User: The target is a DUF5666 domain-containing protein from Streptomyces.

Target sequence: MSFFSRNTVRSIAVGGALLAAMGATAAYAGGSTSTELDNGRLYFEAHNGRDIGQSSSKFFTGIKYTKTGGGAVTAQLQLHTENIVLKGKVRTVKKGQSIKAGWSSPVSDAPDCKAVGVMRANGEWYETPWGHHLC

Starting minibinder: QRREREGQLAENEAKRDPELARQVAALFVRALREAGYSEEDIEAFRRARSTEELREALEAFIEKHGDDAAQDLLVSAFFENPFIMIQFLSAVQQ

Predicted structure:
Amino acid sequence: MSFFSRNTVRSIAVGGALLAAMGATAAYAGGSTSTELDNGRLYFEAHNGRDIGQSSSKFFTGIKYTKTGGGAVTAQLQLHTENIVLKGKVRTVKKGQSIKAGWSSPVSDAPDCKAVGVMRANGEWYETPWGHHLC
Amino acid sequence: QRREREGQLAENEAKRDPELARQVAALFVRALREAGYSEEDIEAFRRARSTEELREALEAFIEKHGDDAAQDLLVSAFFENPFIMIQFLSAVQQ
Repeated sequence: MSFFSRNTVRSIAVGGALLAAMGATAAYAGGSTSTELDNGRLYFEAHNGRDIGQSSSKFFTGIKYTKTGGGAVTAQLQLHTENIVLKGKVRTVKKGQSIKAGWSSPVSDAPDCKAVGVMRANGEWYETPWGHHLC
Repeated sequence: QRREREGQLAENEAKRDPELARQVAALFVRALREAGYSEEDIEAFRRARSTEELREALEAFIEKHGDDAAQDLLVSAFFENPFIMIQFLSAVQQ
């Protein structure tokens, strides 16, 4: 597995595990990030409302996992922010399928203006690079 | 002054609604084709001429295919064009 495991995912402090994974050159300001996994790819799209013609007091996120290999798994997409974790439905996904979730969130959920897409599956979790500047 | 600004905003939104609907329909049509939906399912969205008609088509789609399919459609469109999709969601929720 080349999955990135996040042991301090809820902390806003930059930890050693996150620094070791910063080969992705740090999470970018708003937009899209993704992480290649052994059996698929996890995608994250995030924007402050001002960047898409909406209120700057909100941000908008989407998470997608596209499975390209391996046996069927049950997985749950989650949005992680400083103050809150939002959980999508638990879904079964097979090779050739995708699962998706999305949210509209007040910026007060993320006082540090950051968020990350997470997938829980197989007793593990997998995450994209963080989205930044979501305030 | 405020009434004139409000009247101009309403006129601008009325001119934008069919154009927003056309853009959203195009996103939905593409996503539905990639997902393998029938031409009958796709045509329901292609015919829509307003955001209200798209909302109605989406409600019919949910009735036929379920909430999960509709969420997958909306998130797929969001990934392709976040600006257009959030404008649409704001329009139909208000």

Model: All structures and binding effects here are computed rather than measured, so they may be mistaken.

User: The first round combines Asp72Ala, Phe79Gly and Ser90Lys. Binder Asp72 forms a salt bridge with target Arg91, Phe79 covers target Tyr43 to Glu45 and Gly62 to Lys64, and Ser90 grazes target Gln54. What happens?

Model: The combination is predicted to be severely damaging, with no reliable pose. Losing a broad aromatic contact and a charge pair could explain it, though the substitutions aren't separated.

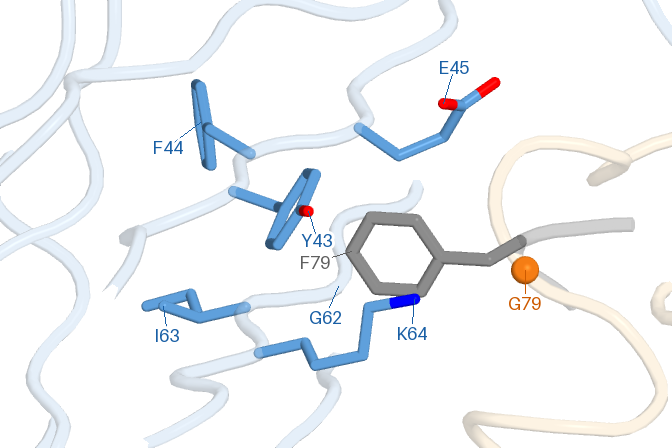
Phe79Gly by target Tyr43, Glu45 and Lys64, with the old side chain gray, the new orange and the target blue. In every panel, a dashed line is a polar contact in that particular model; only those that persist from model to model count as bonds in the text.

User: What about Phe78Trp on the starting design? Phe78 lies against target Glu45, Phe60, Thr61 and Gly62.

Model: The modelled interaction gets weaker, and the binder's placement becomes uncertain. The larger ring may not fit in this setting.

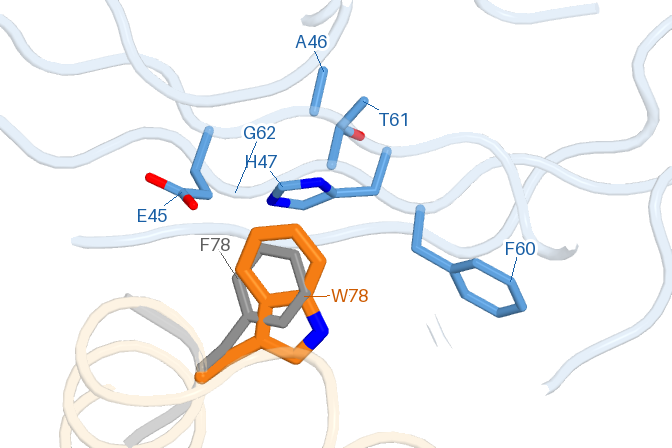
Phe78Trp by target Glu45, His47 and Phe60.

User: And Asp72Glu, at the salt bridge to target Arg91?

Model: It is predicted to be highly damaging, leaving no dependable pose. The charge is unchanged, so side-chain length may matter.

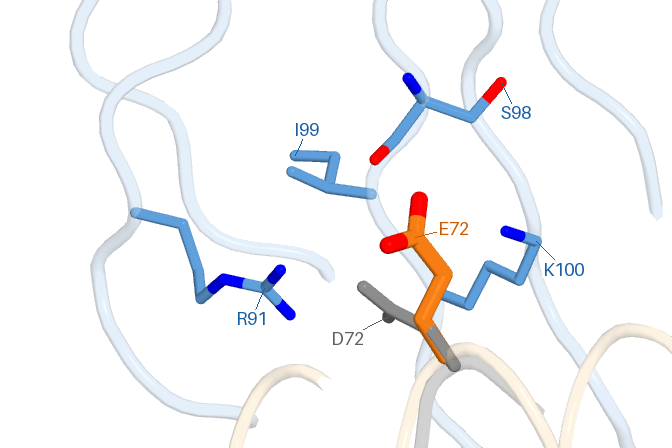
Asp72Glu by target Arg91 and Lys100.

User: Next is Phe83Leu, where the ring rests on target Ile52.

Model: This is predicted to be advantageous and becomes the incumbent. Leu83 touches target His47 as well as Ile52. The pose shifts, bringing binder Gln87 to target Ile52, and binder Leu74 and Leu89 to target Phe3. A smaller hydrophobic residue may let the helix settle better.

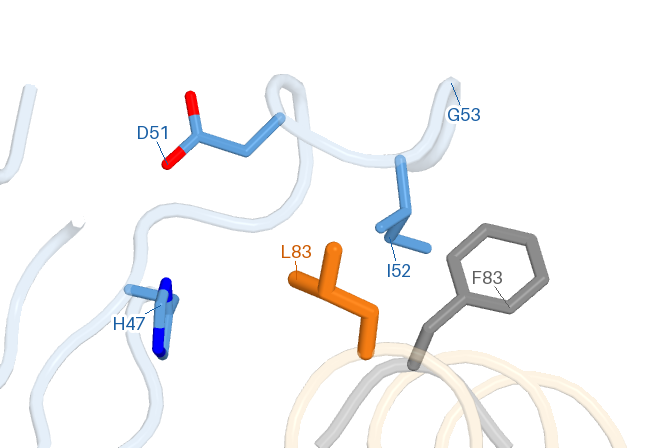
Phe83Leu by target His47 and Ile52.

User: How do Ser76Asp, Ser90Ile and Gln93Glu fare? Ser76 hydrogen-bonds to target Lys100, Ser90 touches target Gln54, and Gln93 brushes target Phe3, Lys58, Phe60 and Ser104.

Model: The modelled interaction gets stronger, and all three join the incumbent. Asp76 and Glu93 form salt bridges with target Lys100 and Lys58 respectively, while Ile90 meets target Phe60. Matched charges and hydrophobic packing plausibly help, but their shares are unknown.

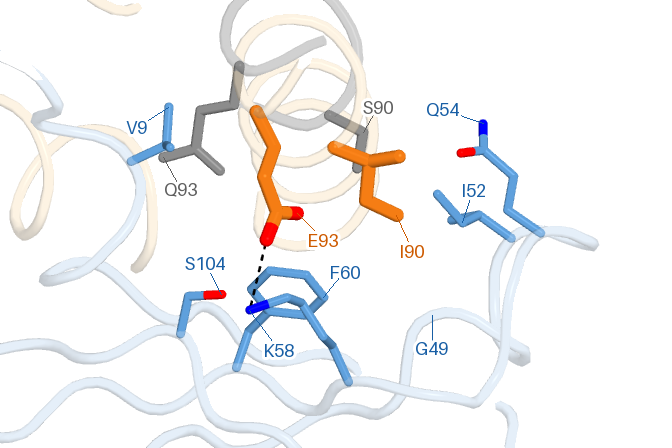
Gln93Glu and Ser90Ile by target Gln54, Lys58 and Phe60.

User: Binder Val92 has no steady target contact. What does Val92Ile do?

Model: It is predicted to be tolerated, without gain, so the incumbent stays. Ile92 only skims target Phe4, and binder Asp72 loses its bridge to target Arg91, suggesting that pairing isn't essential here.

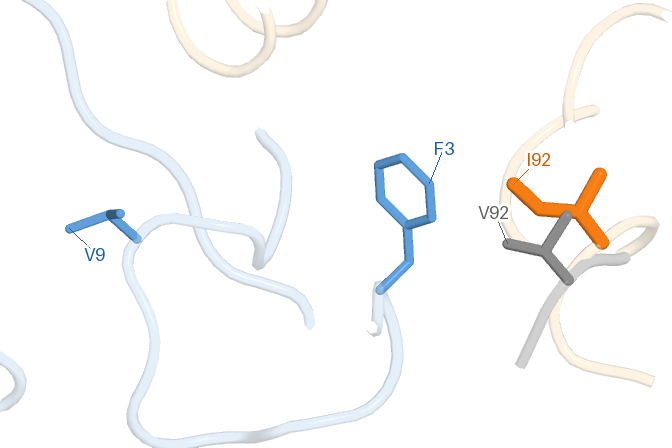
Val92Ile by target Phe3 and Val9.

User: Now Pro82Lys with Ile90Ser. Pro82 sits against target Glu45 and His47, and Ile90 against target Phe60.

Model: The modelled interaction gets much weaker. Lys82 gains a salt bridge to target Glu45, but Ser90 trades target Phe60 for Gln54. The pose shifts toward target Phe3, shedding packing on Tyr43, Ile52 and Lys100. One charge pair apparently cannot compensate.

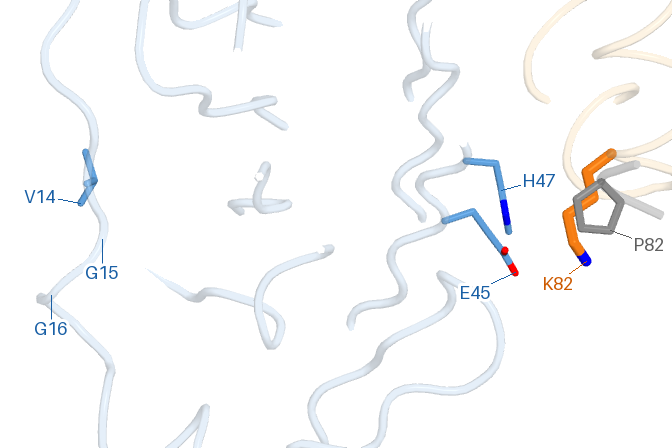
Pro82Lys by target Glu45 and His47.

User: Phe79Tyr adds a hydroxyl to the ring spanning target Tyr43 to Glu45 and Gly62 to Lys64. How does it do?

Model: The prediction is severely damaging. The pose moves, and Tyr79 loses target Tyr43 and Phe44 while keeping the rest. This site may have no room for a polar tip.

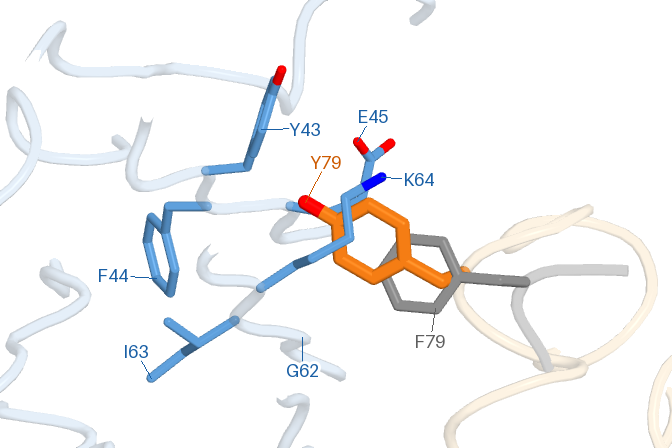
Phe79Tyr by target Tyr43, Phe44 and Lys64.

User: Consider Leu74Lys, Asp76Leu and Ile86Thr. Leu74 touches target Phe4, Asp76 pairs with target Lys100, and Ile86 contacts target His47, Ile52 and Phe60.

Model: Together they are predicted to be very damaging, and no credible pose emerges. Two hydrophobic contacts turn polar and a bridging charge disappears, any of which could be responsible.

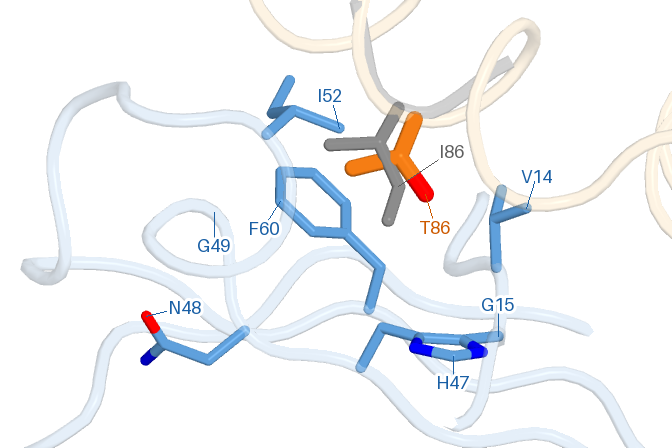
Ile86Thr by target His47, Ile52 and Phe60.

User: What of Ala70Lys with Phe79Ala? Ala70 touches target Phe4, and Phe79 covers the target strands around Tyr43 and Ile63.

Model: The modelled interaction gets far weaker, with no settled placement. Alanine probably leaves the ring's patch uncovered, although Lys70 may contribute.

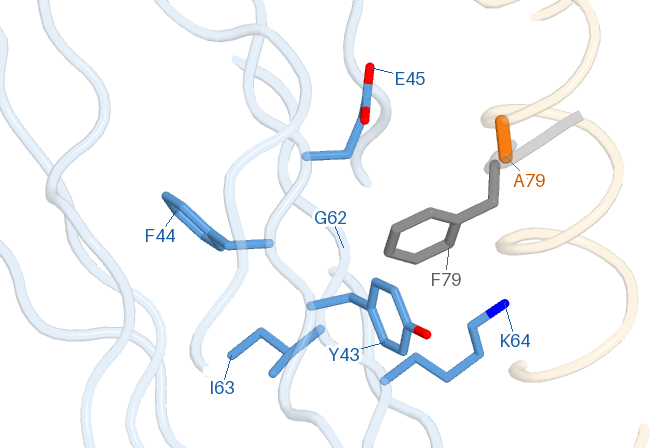
Phe79Ala by target Tyr43, Glu45 and Ile63.

User: Then come Asp67Ile, Ile86Val and Leu89Arg. Asp67 has no stable contact, Ile86 meets target His47, Ile52 and Phe60, and Leu89 also meets that Phe60.

Model: This set is predicted to be badly damaging, and the pose is unreliable. Arginine in a hydrophobic contact is a plausible culprit, but it isn't isolated.

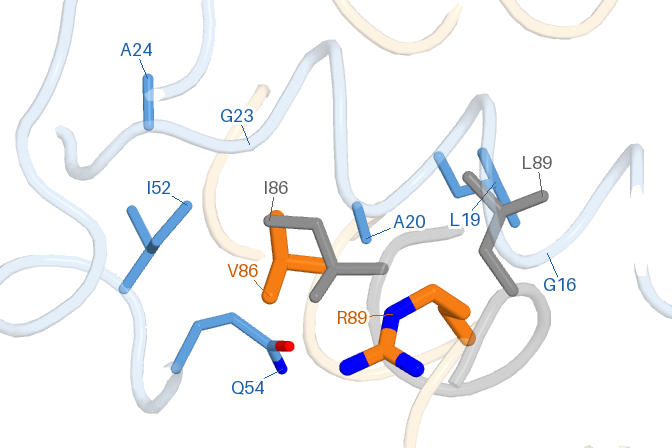
Ile86Val and Leu89Arg with target Leu19, Ile52 and Gln54.

User: And Phe78Asn with Leu89Ile? Both original residues touch target Phe60, and Phe78 also reaches target Glu45, Thr61 and Gly62.

Model: The modelled interaction gets much weaker, with no trustworthy pose. Small, polar asparagine probably cannot replace the ring, and isoleucine's branching may also fit poorly.

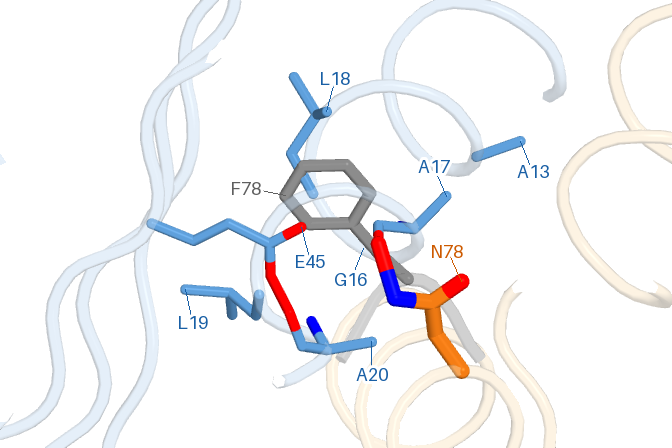
Phe78Asn with target Ala17, Leu19 and Glu45.

User: What does Leu89Val alone do to that contact with target Phe60?

Model: It is predicted to be damaging. In a shifted pose, Val89 touches target Ile12 instead, while binder Leu83 contacts target His47. Leucine's longer reach seems useful.

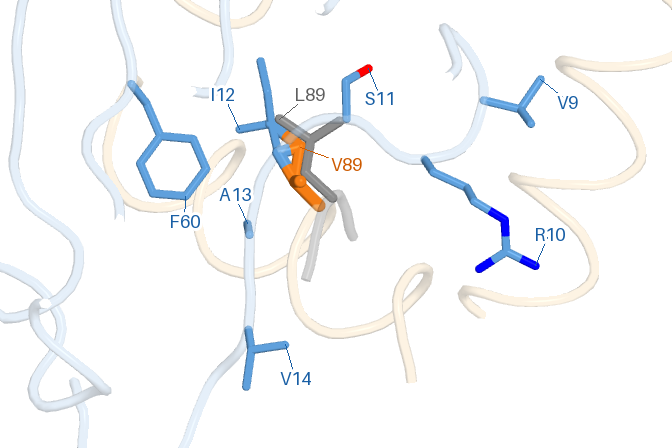
Leu89Val with target Ile12 and Phe60.

User: How about Asp67Phe, where the aspartate has no lasting target contact?

Model: The modelled interaction is essentially unchanged, and the incumbent stands. Phe67 only brushes target Ser2 and Phe3, probably too lightly to matter.

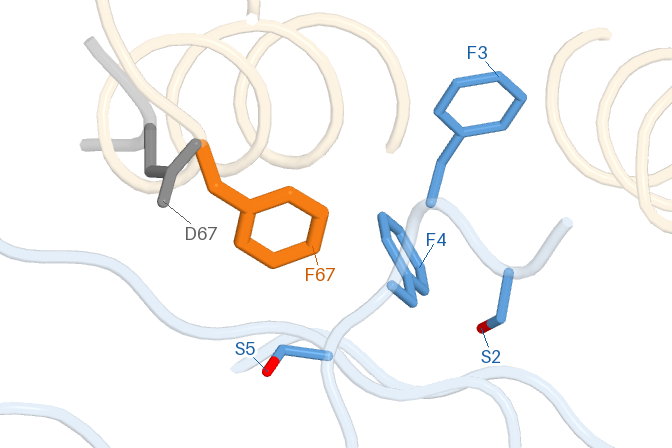
Asp67Phe by target Ser2 and Phe3.

User: This round pairs Phe78Trp with Ile86Val. Phe78 contacts target Glu45 and Phe60 to Gly62, and Ile86 contacts target His47, Ile52 and Phe60.

Model: The pair is predicted to be advantageous and enters the incumbent. Trp78 gives up target Gly62, adds Phe4, Ala46 and His47, and hydrogen-bonds to the target's Glu45 backbone. Val86 keeps the same partners, and binder Leu83 meets target His47 as the pose shifts. Tryptophan alone was unfavorable in the starting design, so valine may make room for it, or the intervening substitutions may matter.

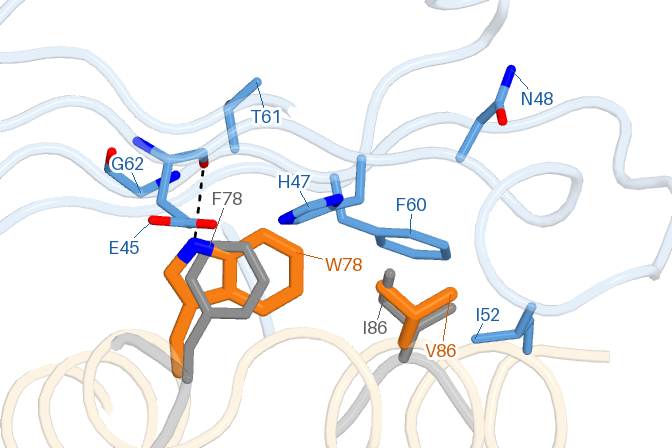
Phe78Trp and Ile86Val by target Glu45, His47, Ile52 and Phe60.

User: What follows from Trp78Val, given that ring's broad packing and hydrogen bond to target Glu45?

Model: The modelled interaction gets drastically weaker, with no convincing pose. Valine is hydrophobic but likely too small, and its side chain cannot hydrogen-bond.

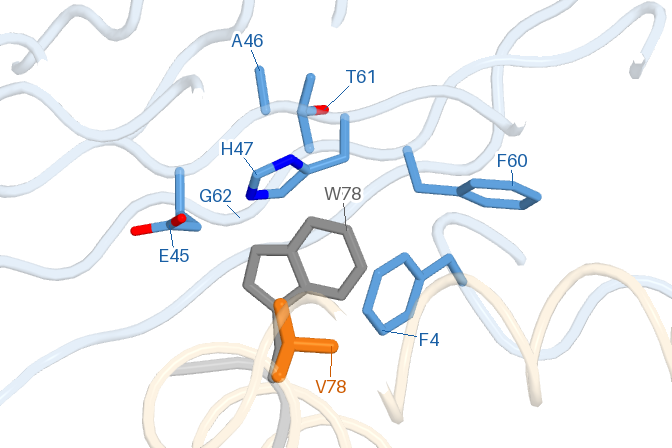
Trp78Val by target Phe4, Glu45 and Phe60.

User: Next, Asp67Lys with Pro82Lys. Asp67 now touches target Asn7, and Pro82 touches target Glu45 and His47.

Model: They are predicted to be highly damaging. The binder adopts a different pose, where Lys67 has no steady partner and Lys82 bridges to target Glu45 but loses His47. Both Lys82 variants fare poorly, hinting that compact proline fits better, though neither isolates it.

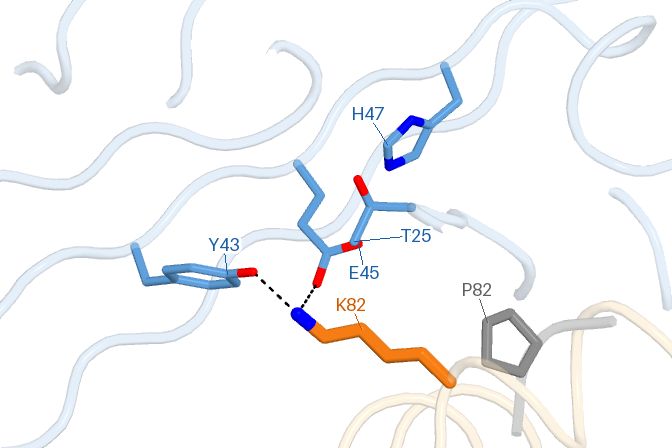
Pro82Lys with target Glu45 and His47.

User: And Glu59Tyr with Ile90Thr? Glu59 lies against target Met1 and Phe3, and Ile90 against target Phe60.

Model: Here the modelled interaction gets weaker. Tyr59 just grazes target Met1, and Thr90 just grazes target Gln54 and Phe60. Looser packing at either position could be the cause.

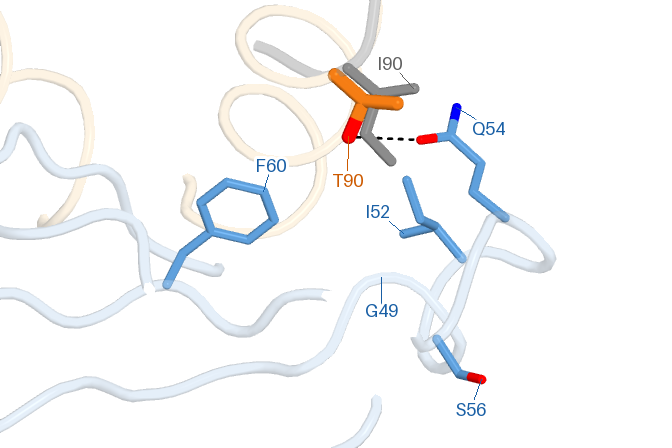
Ile90Thr by target Gln54 and Phe60.

User: What about Asp72Ser, Leu74Tyr and Ile90Glu? Asp72 now touches target Lys100, Leu74 target Phe3 and Phe4, and Ile90 target Phe60.

Model: The trio is predicted to be severely damaging, without a reliable pose. Removing an acid near lysine, crowding the phenylalanines or putting charge against Phe60 could each contribute.

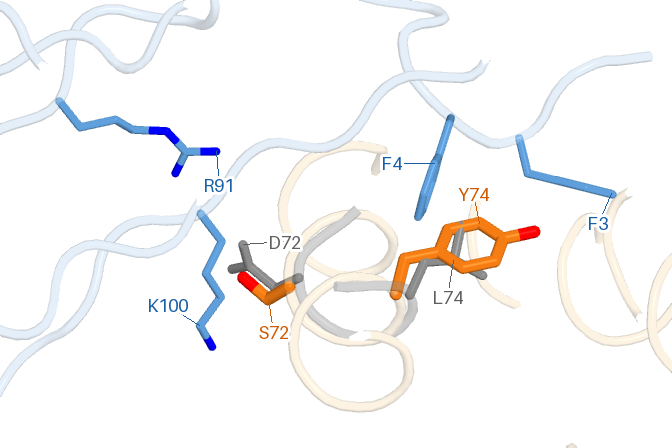
Leu74Tyr and Asp72Ser by target Phe3, Phe4, Arg91 and Lys100.

User: Which design is best overall, and what does this target want?

Model: The incumbent carrying Ser76Asp, Phe78Trp, Phe83Leu, Ile86Val, Ser90Ile and Gln93Glu has a confidently modelled interface and is predicted to bind far better than the start.

Final sequence: QRREREGQLAENEAKRDPELARQVAALFVRALREAGYSEEDIEAFRRARSTEELREALEAFIEKHGDDAAQDLLVDAWFENPLIMVQFLIAVEQ

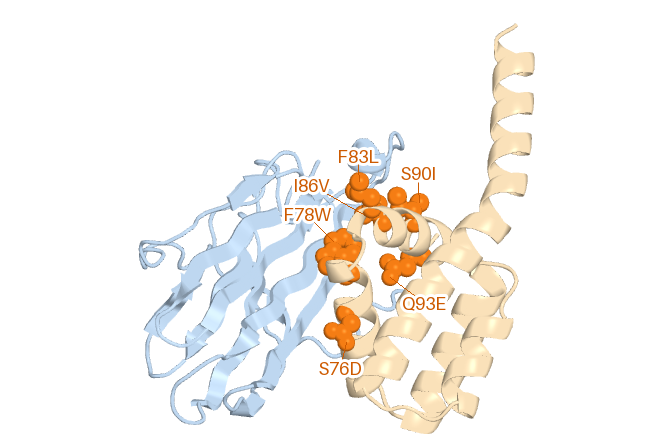
The whole final complex, target pale blue and binder pale orange, with side chains that differ from the start as orange spheres.

The predictions favor two binder aromatics on the target's strands: Phe79 across Tyr43 and Ile63, and Trp78, accompanied by Val86, between Glu45 and Phe60. Around them, they favor binder Pro82, Leu83 and Val86 along target His47 and Ile52, binder Leu89 and Ile90 on target Phe60, and binder Leu74 on target Phe3 and Phe4. Binder Asp68, Asp76 and Glu93 supply acids for target Lys89, Lys100 and Lys58, respectively.

They disfavor shrinking either aromatic, adding a hydroxyl at binder position 79, lengthening Asp72 or shortening Leu89. Polar or charged replacements at the hydrophobic contacts also look unfavorable, though that evidence comes mostly from combined substitutions.